# Fitting a minibinder to an N-acetyltransferase

On this N-acetyltransferase from Streptosporangiales, the binder covers an exposed beta strand, the helix beside it and the nearby N-terminus. The strand offers backbone hydrogen bonds, the helix presents a largely nonpolar face rich in alanine, and charged residues sit around the rim.

The target sequence: MRASDASQVLAIYQAGLDTGQASFETIAPSWEAFTAARLPHLRYVAADTGTGQVAGWVAASQVSARPVYAGVVEHSIYVHPGCQAHGIGRALLSAFIAAGEDAGVWTIQSGVFPENAASLALHQALGFRVVGTRERLGRHHGVWRDVLLIERRSDVTGA

The starting design, a 94-residue minibinder: SKDDELLAEFIALLYKFVGEYMEFMLQLAERDFDAMSVEELEREIERYKRFMLRQREKAEAPGVSEEDREIALATGESVLEDYENALEAWRRKQ

The predicted pose of the binder on its target:
């Protein structure tokens, strides 16, 4: 993910938020806020080989500043609406897991709306488990939403 | 070394794969290798070598699906430019 990808990354982010199924957030951040909050070594884009057009992205944040949790991250993954059927999500998530393990990440966490069946299926296929349901955790467009806490523990890093 | 030979073969495979078979490529954030010390560069070069060799092992694993093989190749390719840029920065400091 490069600075030149900024507009496409944020457009894909906004398109995901506009579905109402991706996050409690409703407006994508500025590029400055996006990059300030996310680990530079764990920011992937998938780009079309012929055009260079961004098809999706994955990025992560440190869950805690405490050193005992240094290998724990929270991730977000977004795929361009026109690219959903091309295996982009699986490729991005697989590469992110591998890069994370290389960088010392032993646990990846995320919150997923139960209604986002496609995201849940993708993550479970790559070894994420549902840790639990956080009931009515927040309001989104005036509606209380449950959040599934999902997590993948590496069997390589921190084993 | 044996690892250097395996890496050279894998890099040749990655260039062929990108040119003929990849619909999309995976790209990481840009890094400033010229700002790194020689010691930092040597550590990063070794990390990139090991990362690519792990992706080679996944791509060559018995019973690997074609989809998972292609993902391992794309994942290995995702650090290839950074590996080459780190090597070039290292050479400039010699």
């Amino acid at each position: 993910m490069r600075a030149s990808d900024a507009s496409q990354v944020l457009a894909i982010y906004q398109a995901g938020l506009d579905t109402g199924q991706a996050s409690f957030e409703t407006i994508a951040p500025s590029w400055e806020a996006f990059t300030a909050a996310r680990l530079p070594h764990l920011r992937y884009v998938a780009a079309d080989t012929g055009t260079g057009q961004v098809a999706g992205w994955v990025a992560a944040s440190q869950v805690s500043a405490r050193p005992v949790y240094a290998g724990v991250v929270e991730h977000s993954i977004y795929v361009h609406p026109g690219c959903q059927a091309h295996g982009i999500g699986r490729a991005l998530l697989s590469a992110f897991i591998a890069a994370g393990e290389d960088a010392g990440v032993w646990t990846i966490q995320s919150g997923v709306f139960p209604e986002n069946a496609a995201s849940l299926a993708l993550h479970q296929a790559l070894g994420f488990r549902v840790v639990g349901t956080r009931e009515r955790l927040g309001r989104h467009h005036g509606v209380w939403r449950d959040v599934l806490l999902i997590e993948r523990r590496s069997d390589v890093t921190g084993a | 070394s044996k690892d250097d030979e395996l890496l050279a073969e894998f890099i040749a495979l990655l260039y062929k794969f990108v040119g003929e078979y990849m619909e999309f490529m995976l790209q990481l954030a840009e890094r400033d290798f010229d700002a790194m010390s020689v010691e930092e560069l040597e550590r990063e070069i070794e990390r990139y070598k090991r990362f690519m060799l792990r992706q080679r092992e996944k791509a060559e694993a018995p019973g690997v699906s074609e989809e998972d093989r292609e993902i391992a190749l794309a994942t290995g390719e995702s650090v290839l430019e950074d590996y080459e840029n780190a090597l070039e920065a290292w050479r400039r400091k010699q």

The binder lays its short strand, F24 to Q27, along the target's strand, pairing backbones with target V45 and A47. Binder F24 rests against target I88 and A91, while binder L26 sits among target Y44, A46 and L92. The binder's second and third helices cover the target helix and form salt bridges to target D102, R90 and R2.

Each step mutates the current lead, meaning the best design so far, and is compared with it. All structures and outcomes here are computed predictions, not measurements, so real binding may differ.

Step 1. R47Y comes out far behind the starting design in the prediction. The arginine, on the binder's second helix, forms a salt bridge with target D102. Tyrosine lies against target D102 and H41, and binder Q27 and A29 pick up some packing, but a neutral ring cannot pair with the aspartate's charge. That pairing seems to be worth more than the added contact, and R47 stays.

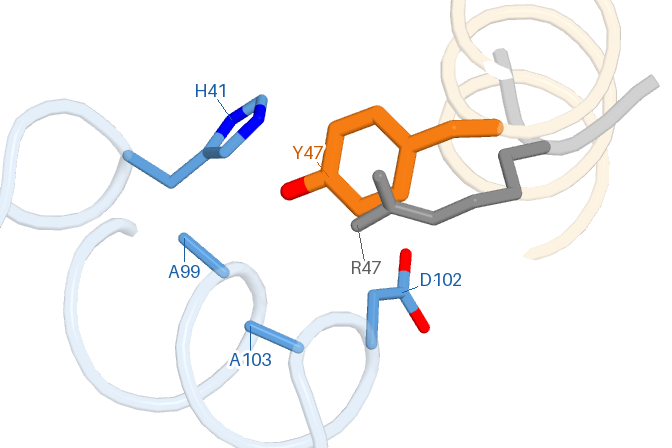
R47Y near target H41, A99, D102 and A103, with the old side chain in gray, the new one in orange and target residues in blue. These views use one predicted model apiece and draw its polar contacts as dashes; the discussion ignores those that don't recur across predictions.

Step 2. With E67H, the design falls far behind in the prediction. The glutamate, on the binder's third helix, only grazes target R90, and the histidine variant cannot be placed reliably on the target. Losing a negative charge near an arginine may matter, but so faint a contact does not account for so large a drop.

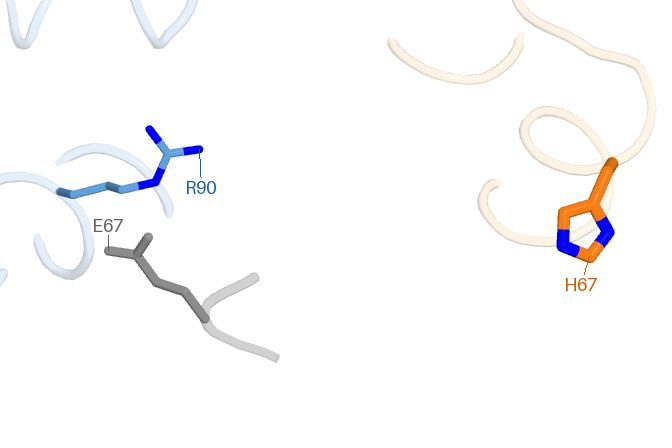
E67H beside target R90, with the variant laid onto the earlier design's pose.

Step 3. M25V comes out ahead in the prediction. This residue of the binder's strand shares a backbone hydrogen bond with target A47, and valine keeps the bond while bringing its side chain against the same alanine. Valine branches close to the backbone and favors strand geometry, so it may also steady the pairing. The V25 design becomes the current lead.

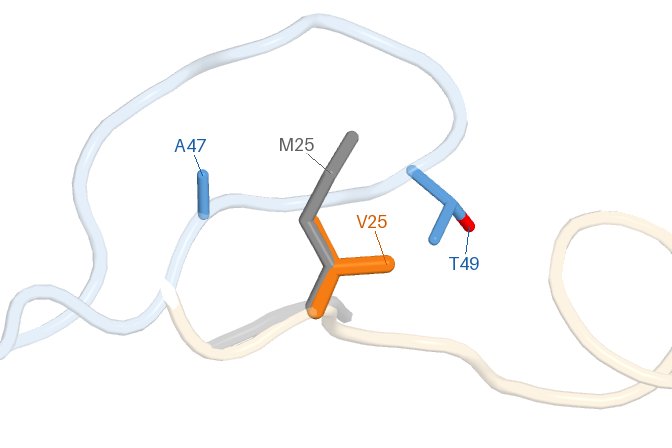
M25V with target A47 and T49.

Step 4. L26K+E30M+R47E+E81R lands far behind the current lead, with no dependable predicted complex. L26K puts a charge where leucine nestles among target Y44, A46 and L92. E30M removes a salt bridge from a binder loop to target R2, while R47E and E81R would set like charges opposite target D102 and R2, respectively. Any of these could hurt, and their shares cannot be separated.

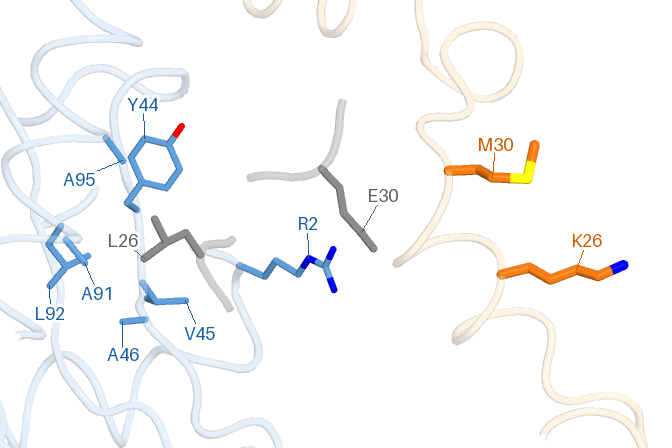
L26K+E30M overlaid on the earlier pose, near target R2, Y44, A46 and L92.

Step 5. The prediction puts F51K far behind. From the binder's second helix, phenylalanine covers target A98, A99 and D102, whereas the lysine variant finds no convincing placement. Lysine might look like a partner for the aspartate, but a flexible, charged chain is probably a poor cover for the neighboring alanines.

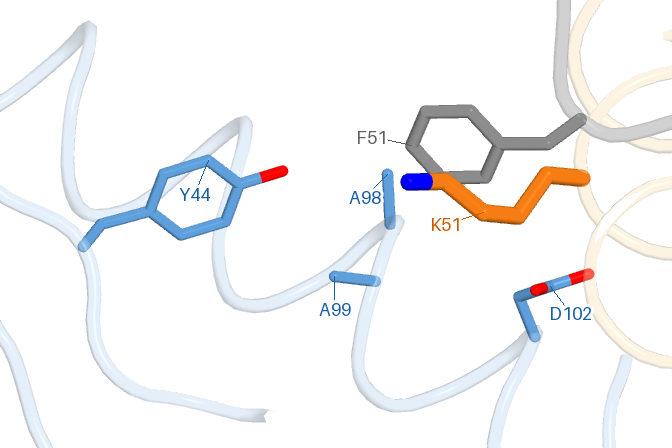
F51K overlaid on the earlier pose, with target Y44, A98, A99 and D102.

Step 6. F51Q comes out far behind in the prediction, and the binder's position is again uncertain. Glutamine is neutral, so an unwanted charge cannot explain both results at this site. The likelier reading is that the patch around target A98 and A99 prefers a broad, nonpolar side chain. The current lead keeps F51.

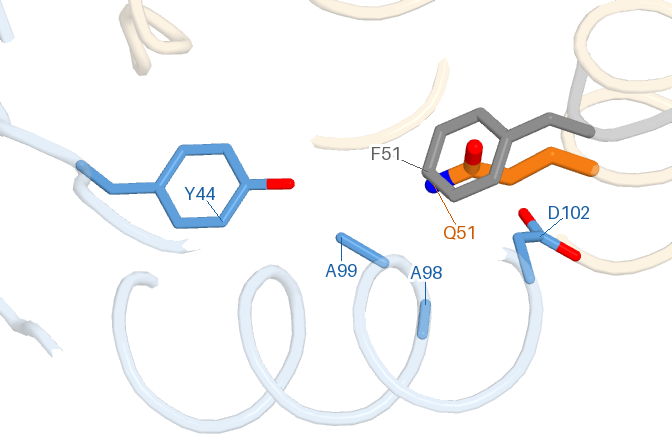
F51Q with target Y44, A98, A99 and D102.

Step 7. L26H leaves the design far behind in the prediction. The leucine points from the binder's strand toward target Y44, A46 and L92, where the target's strand and helix meet. With histidine, no reliable arrangement of the two proteins emerges. Its polar ring presumably fits this greasy spot poorly, which suggests that L26K is also part of the trouble in step 4.

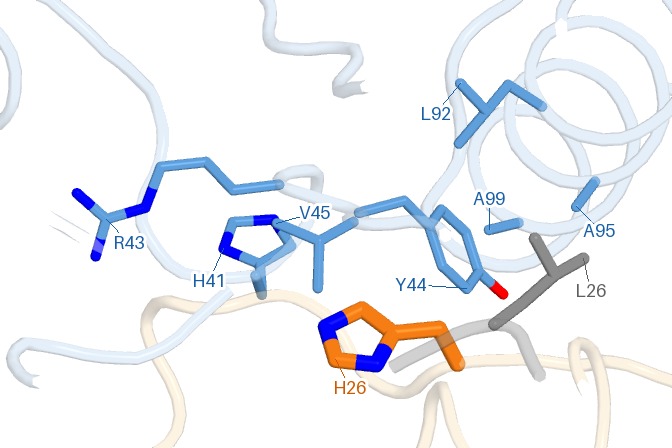
L26H superimposed on the earlier pose, among target residues including Y44, V45, L92 and A95.

Step 8. A29D moves ahead in the prediction. In the loop after the binder's strand, alanine offers only a backbone hydrogen bond to target M1. Aspartate hydrogen bonds to the backbones of target M1 and H41, rests against H41 and R43, and forms a salt bridge with R43. Nearby, binder L28 gains contact with target L42, and binder R31 with target H41. The short acidic side chain appears to fasten the loop to this polar rim, and D29 joins V25 in the current lead.

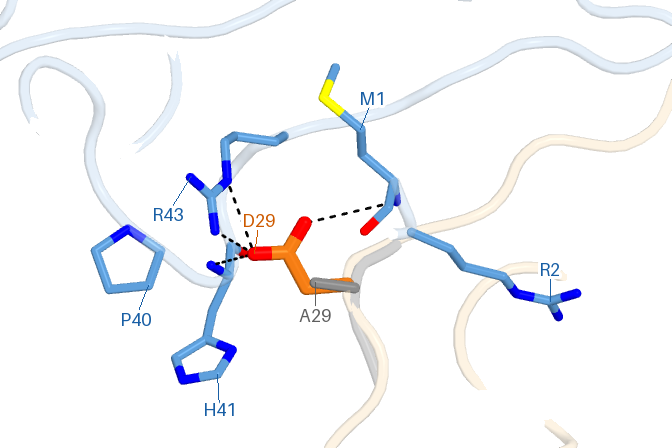
A29D with target M1, R2, P40, H41 and R43.

Step 9. E23D comes out behind in the prediction. This residue, in the loop before the binder's strand, holds target T49 through backbone hydrogen bonds, and the shorter aspartate keeps them. Binder R31 loses touch with target H41 beyond the strand's other end, but nothing at the mutated site explains the setback. E23 stays.

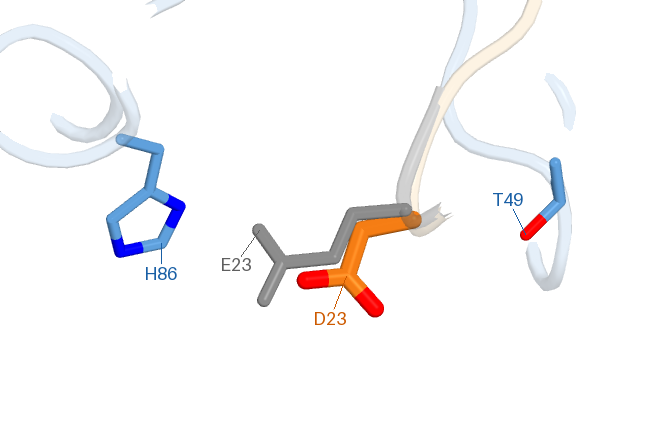
E23D near target T49 and H86.

Step 10. Y15K+L28P+A74R+T75I comes out ahead in the prediction. On the binder's third helix, I75 reaches target S94 as well as the A95 that threonine touches, and R74 just brushes target A91. Binder P28 keeps the backbone bond to target M1 and the contact with Y44, gives up target L42, and may stiffen its loop. Position 15, on the binder's first helix, has no lasting target contact before or after. Elsewhere, binder F24 gains a backbone bond to target T49, and binder L26 and R47 add packing against target A91 and D102, respectively. Binder F51 loses its packing against target A99, as does binder S78 against target Y44. No single mutation can take the credit, and all four pass into the current lead.

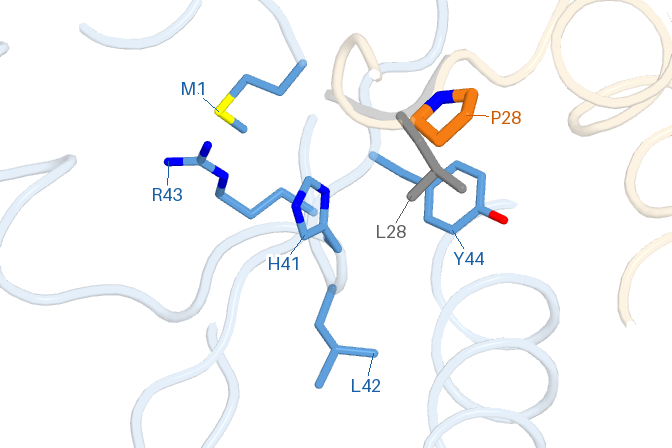
L28P with target M1, H41, L42, R43 and Y44.

Step 11. E23D, now made in the updated lead, comes out about level in the prediction. Its backbone bonds to target T49 persist, though the aspartate sits near the like charge of target D48. Binder M22 and F24 lose their bonds to T49, while binder F24 and Q27 gain contact with target G87 and V45, respectively. Set beside step 9, this suggests that a mutation's cost depends on the surrounding sequence. It is not carried forward.

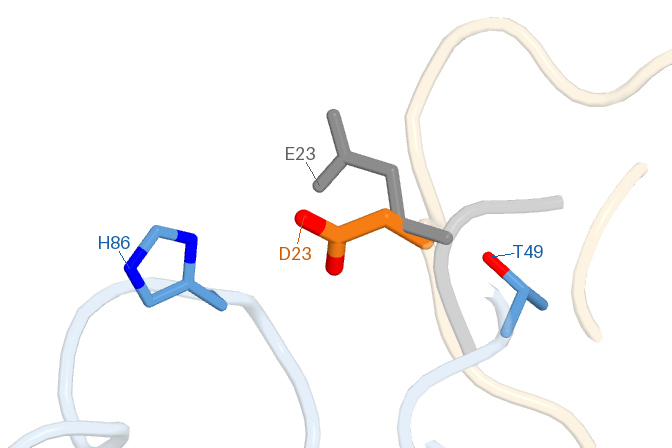
E23D alongside target T49 and H86.

Step 12. The prediction places E23T+F24T+D29T+E67Y behind the current lead. Binder T23 preserves the backbone bonds to target T49, but the small T24 loses its own bond there and touches target A47 in place of A91. Binder T29 and Y67 find hydrogen bonds to the target's backbone, yet give up salt bridges to target R43 and R90, the latter one that E67 makes in the current lead. Lost charge pairs and thinner nonpolar cover are plausible causes, though neither is isolated.

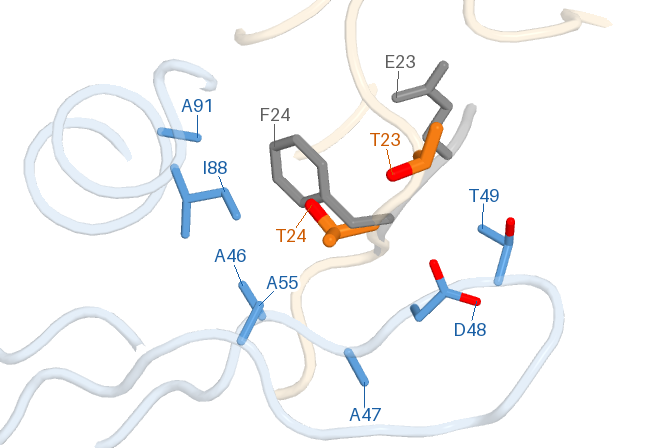
E23T+F24T near target residues including A46, A47, T49, I88 and A91.

Step 13. V18R finishes roughly even with the current lead in the prediction. Neither side chain keeps contact with the target from this spot on the binder's first helix, which probably explains the tolerance. Binder Q27 gains packing against target V45, and binder S78 loses its hydrogen bond to target Y44. V18 is retained.

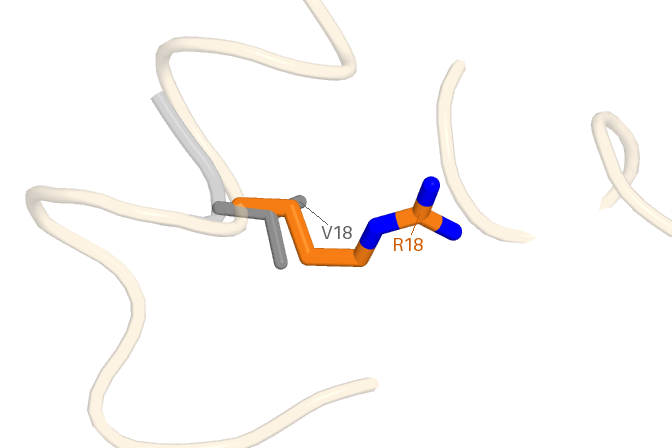
V18R, with no target residue close enough to be drawn.

Step 14. With E23A+V25R+Q27W+I71Y, the design comes out far behind in the prediction and has no trustworthy position on the target. In the current lead, binder E23, V25 and Q27 bond to the target's backbone, and binder I71 leans on target R90 and A91. Backbone bonds can survive a change of side chain, but bulky arginine and tryptophan may crowd the strand pairing, and tyrosine may not fit against the helix. Which mutation matters most remains open.

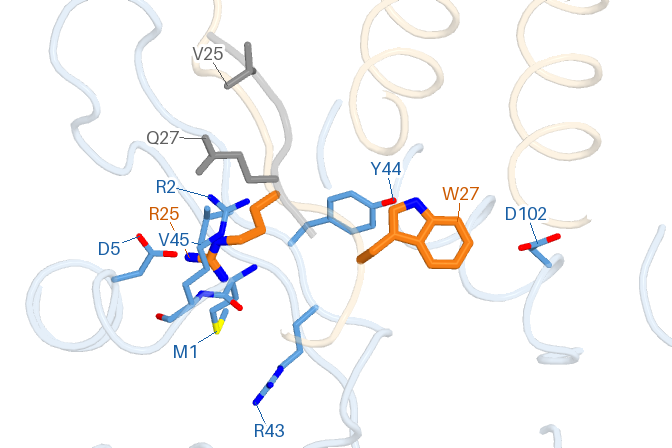
V25R+Q27W laid onto the earlier pose, near target M1, R2, D5, Y44 and V45.

Step 15. Q27E+D29E+F51V+E81Y drops far behind in the prediction. Binder E27 loses the backbone bond to target M1 and brings its negative charge near target D5. Binder E29 has aspartate's charge but loses the salt bridge to target R43 and the bonds to M1 and H41, hinting that length matters there. The smaller V51 no longer reaches target A98, and Y81 forfeits the salt bridge to target R2. Binder L26 and S78 also let go of target Y44, so the damage is probably shared among several sites.

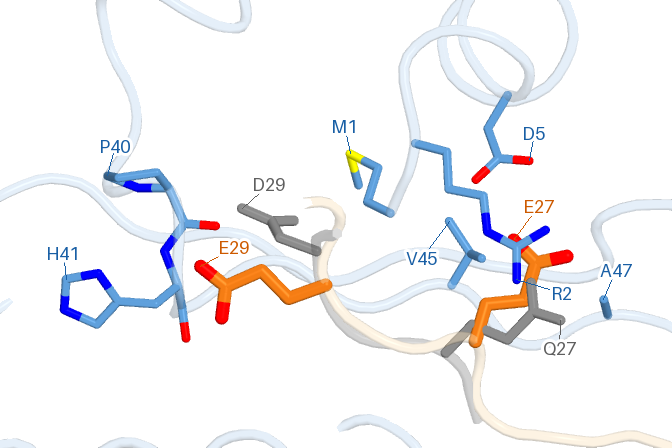
Q27E+D29E with target residues including M1, D5, P40, H41 and V45.

The best design is the lead from step 10, which carries Y15K+M25V+L28P+A29D+A74R+T75I. It comes out far ahead of the starting design in the prediction, and its interface is modelled with confidence.

The final sequence: SKDDELLAEFIALLKKFVGEYMEFVLQPDERDFDAMSVEELEREIERYKRFMLRQREKAEAPGVSEEDREIALRIGESVLEDYENALEAWRRKQ

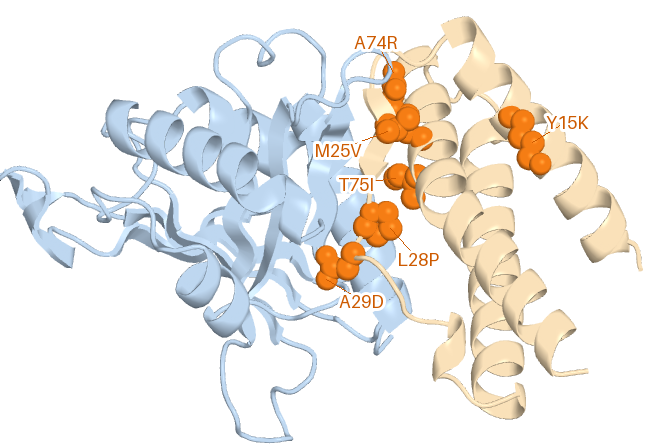
The whole final complex, with the target in pale blue, the binder in pale orange and side chains that differ from the start as orange spheres.

Against this target, the predictions favor a binder whose backbone pairs with target V45, A47 and T49 and also bonds to M1. Valine suits binder position 25. Nonpolar side chains cover the adjoining surface, above all binder L26 by target Y44 and L92, and binder F51 over target A98. Binder F24, I71 and I75 extend that cover, although these positions, like P28, are tested only in combinations.

Around the rim, the predictions favor complementary charge. The clearest cases are binder D29 facing target R43 and binder R47 facing target D102. The best design also keeps acidic E67 and D68 by target R90, and E30 and E81 by target R2. The changes to avoid, by the same predictions, are polar side chains at binder positions 26 and 51, removing or reversing the rim charges, and, less certainly, adding bulk along the paired strand.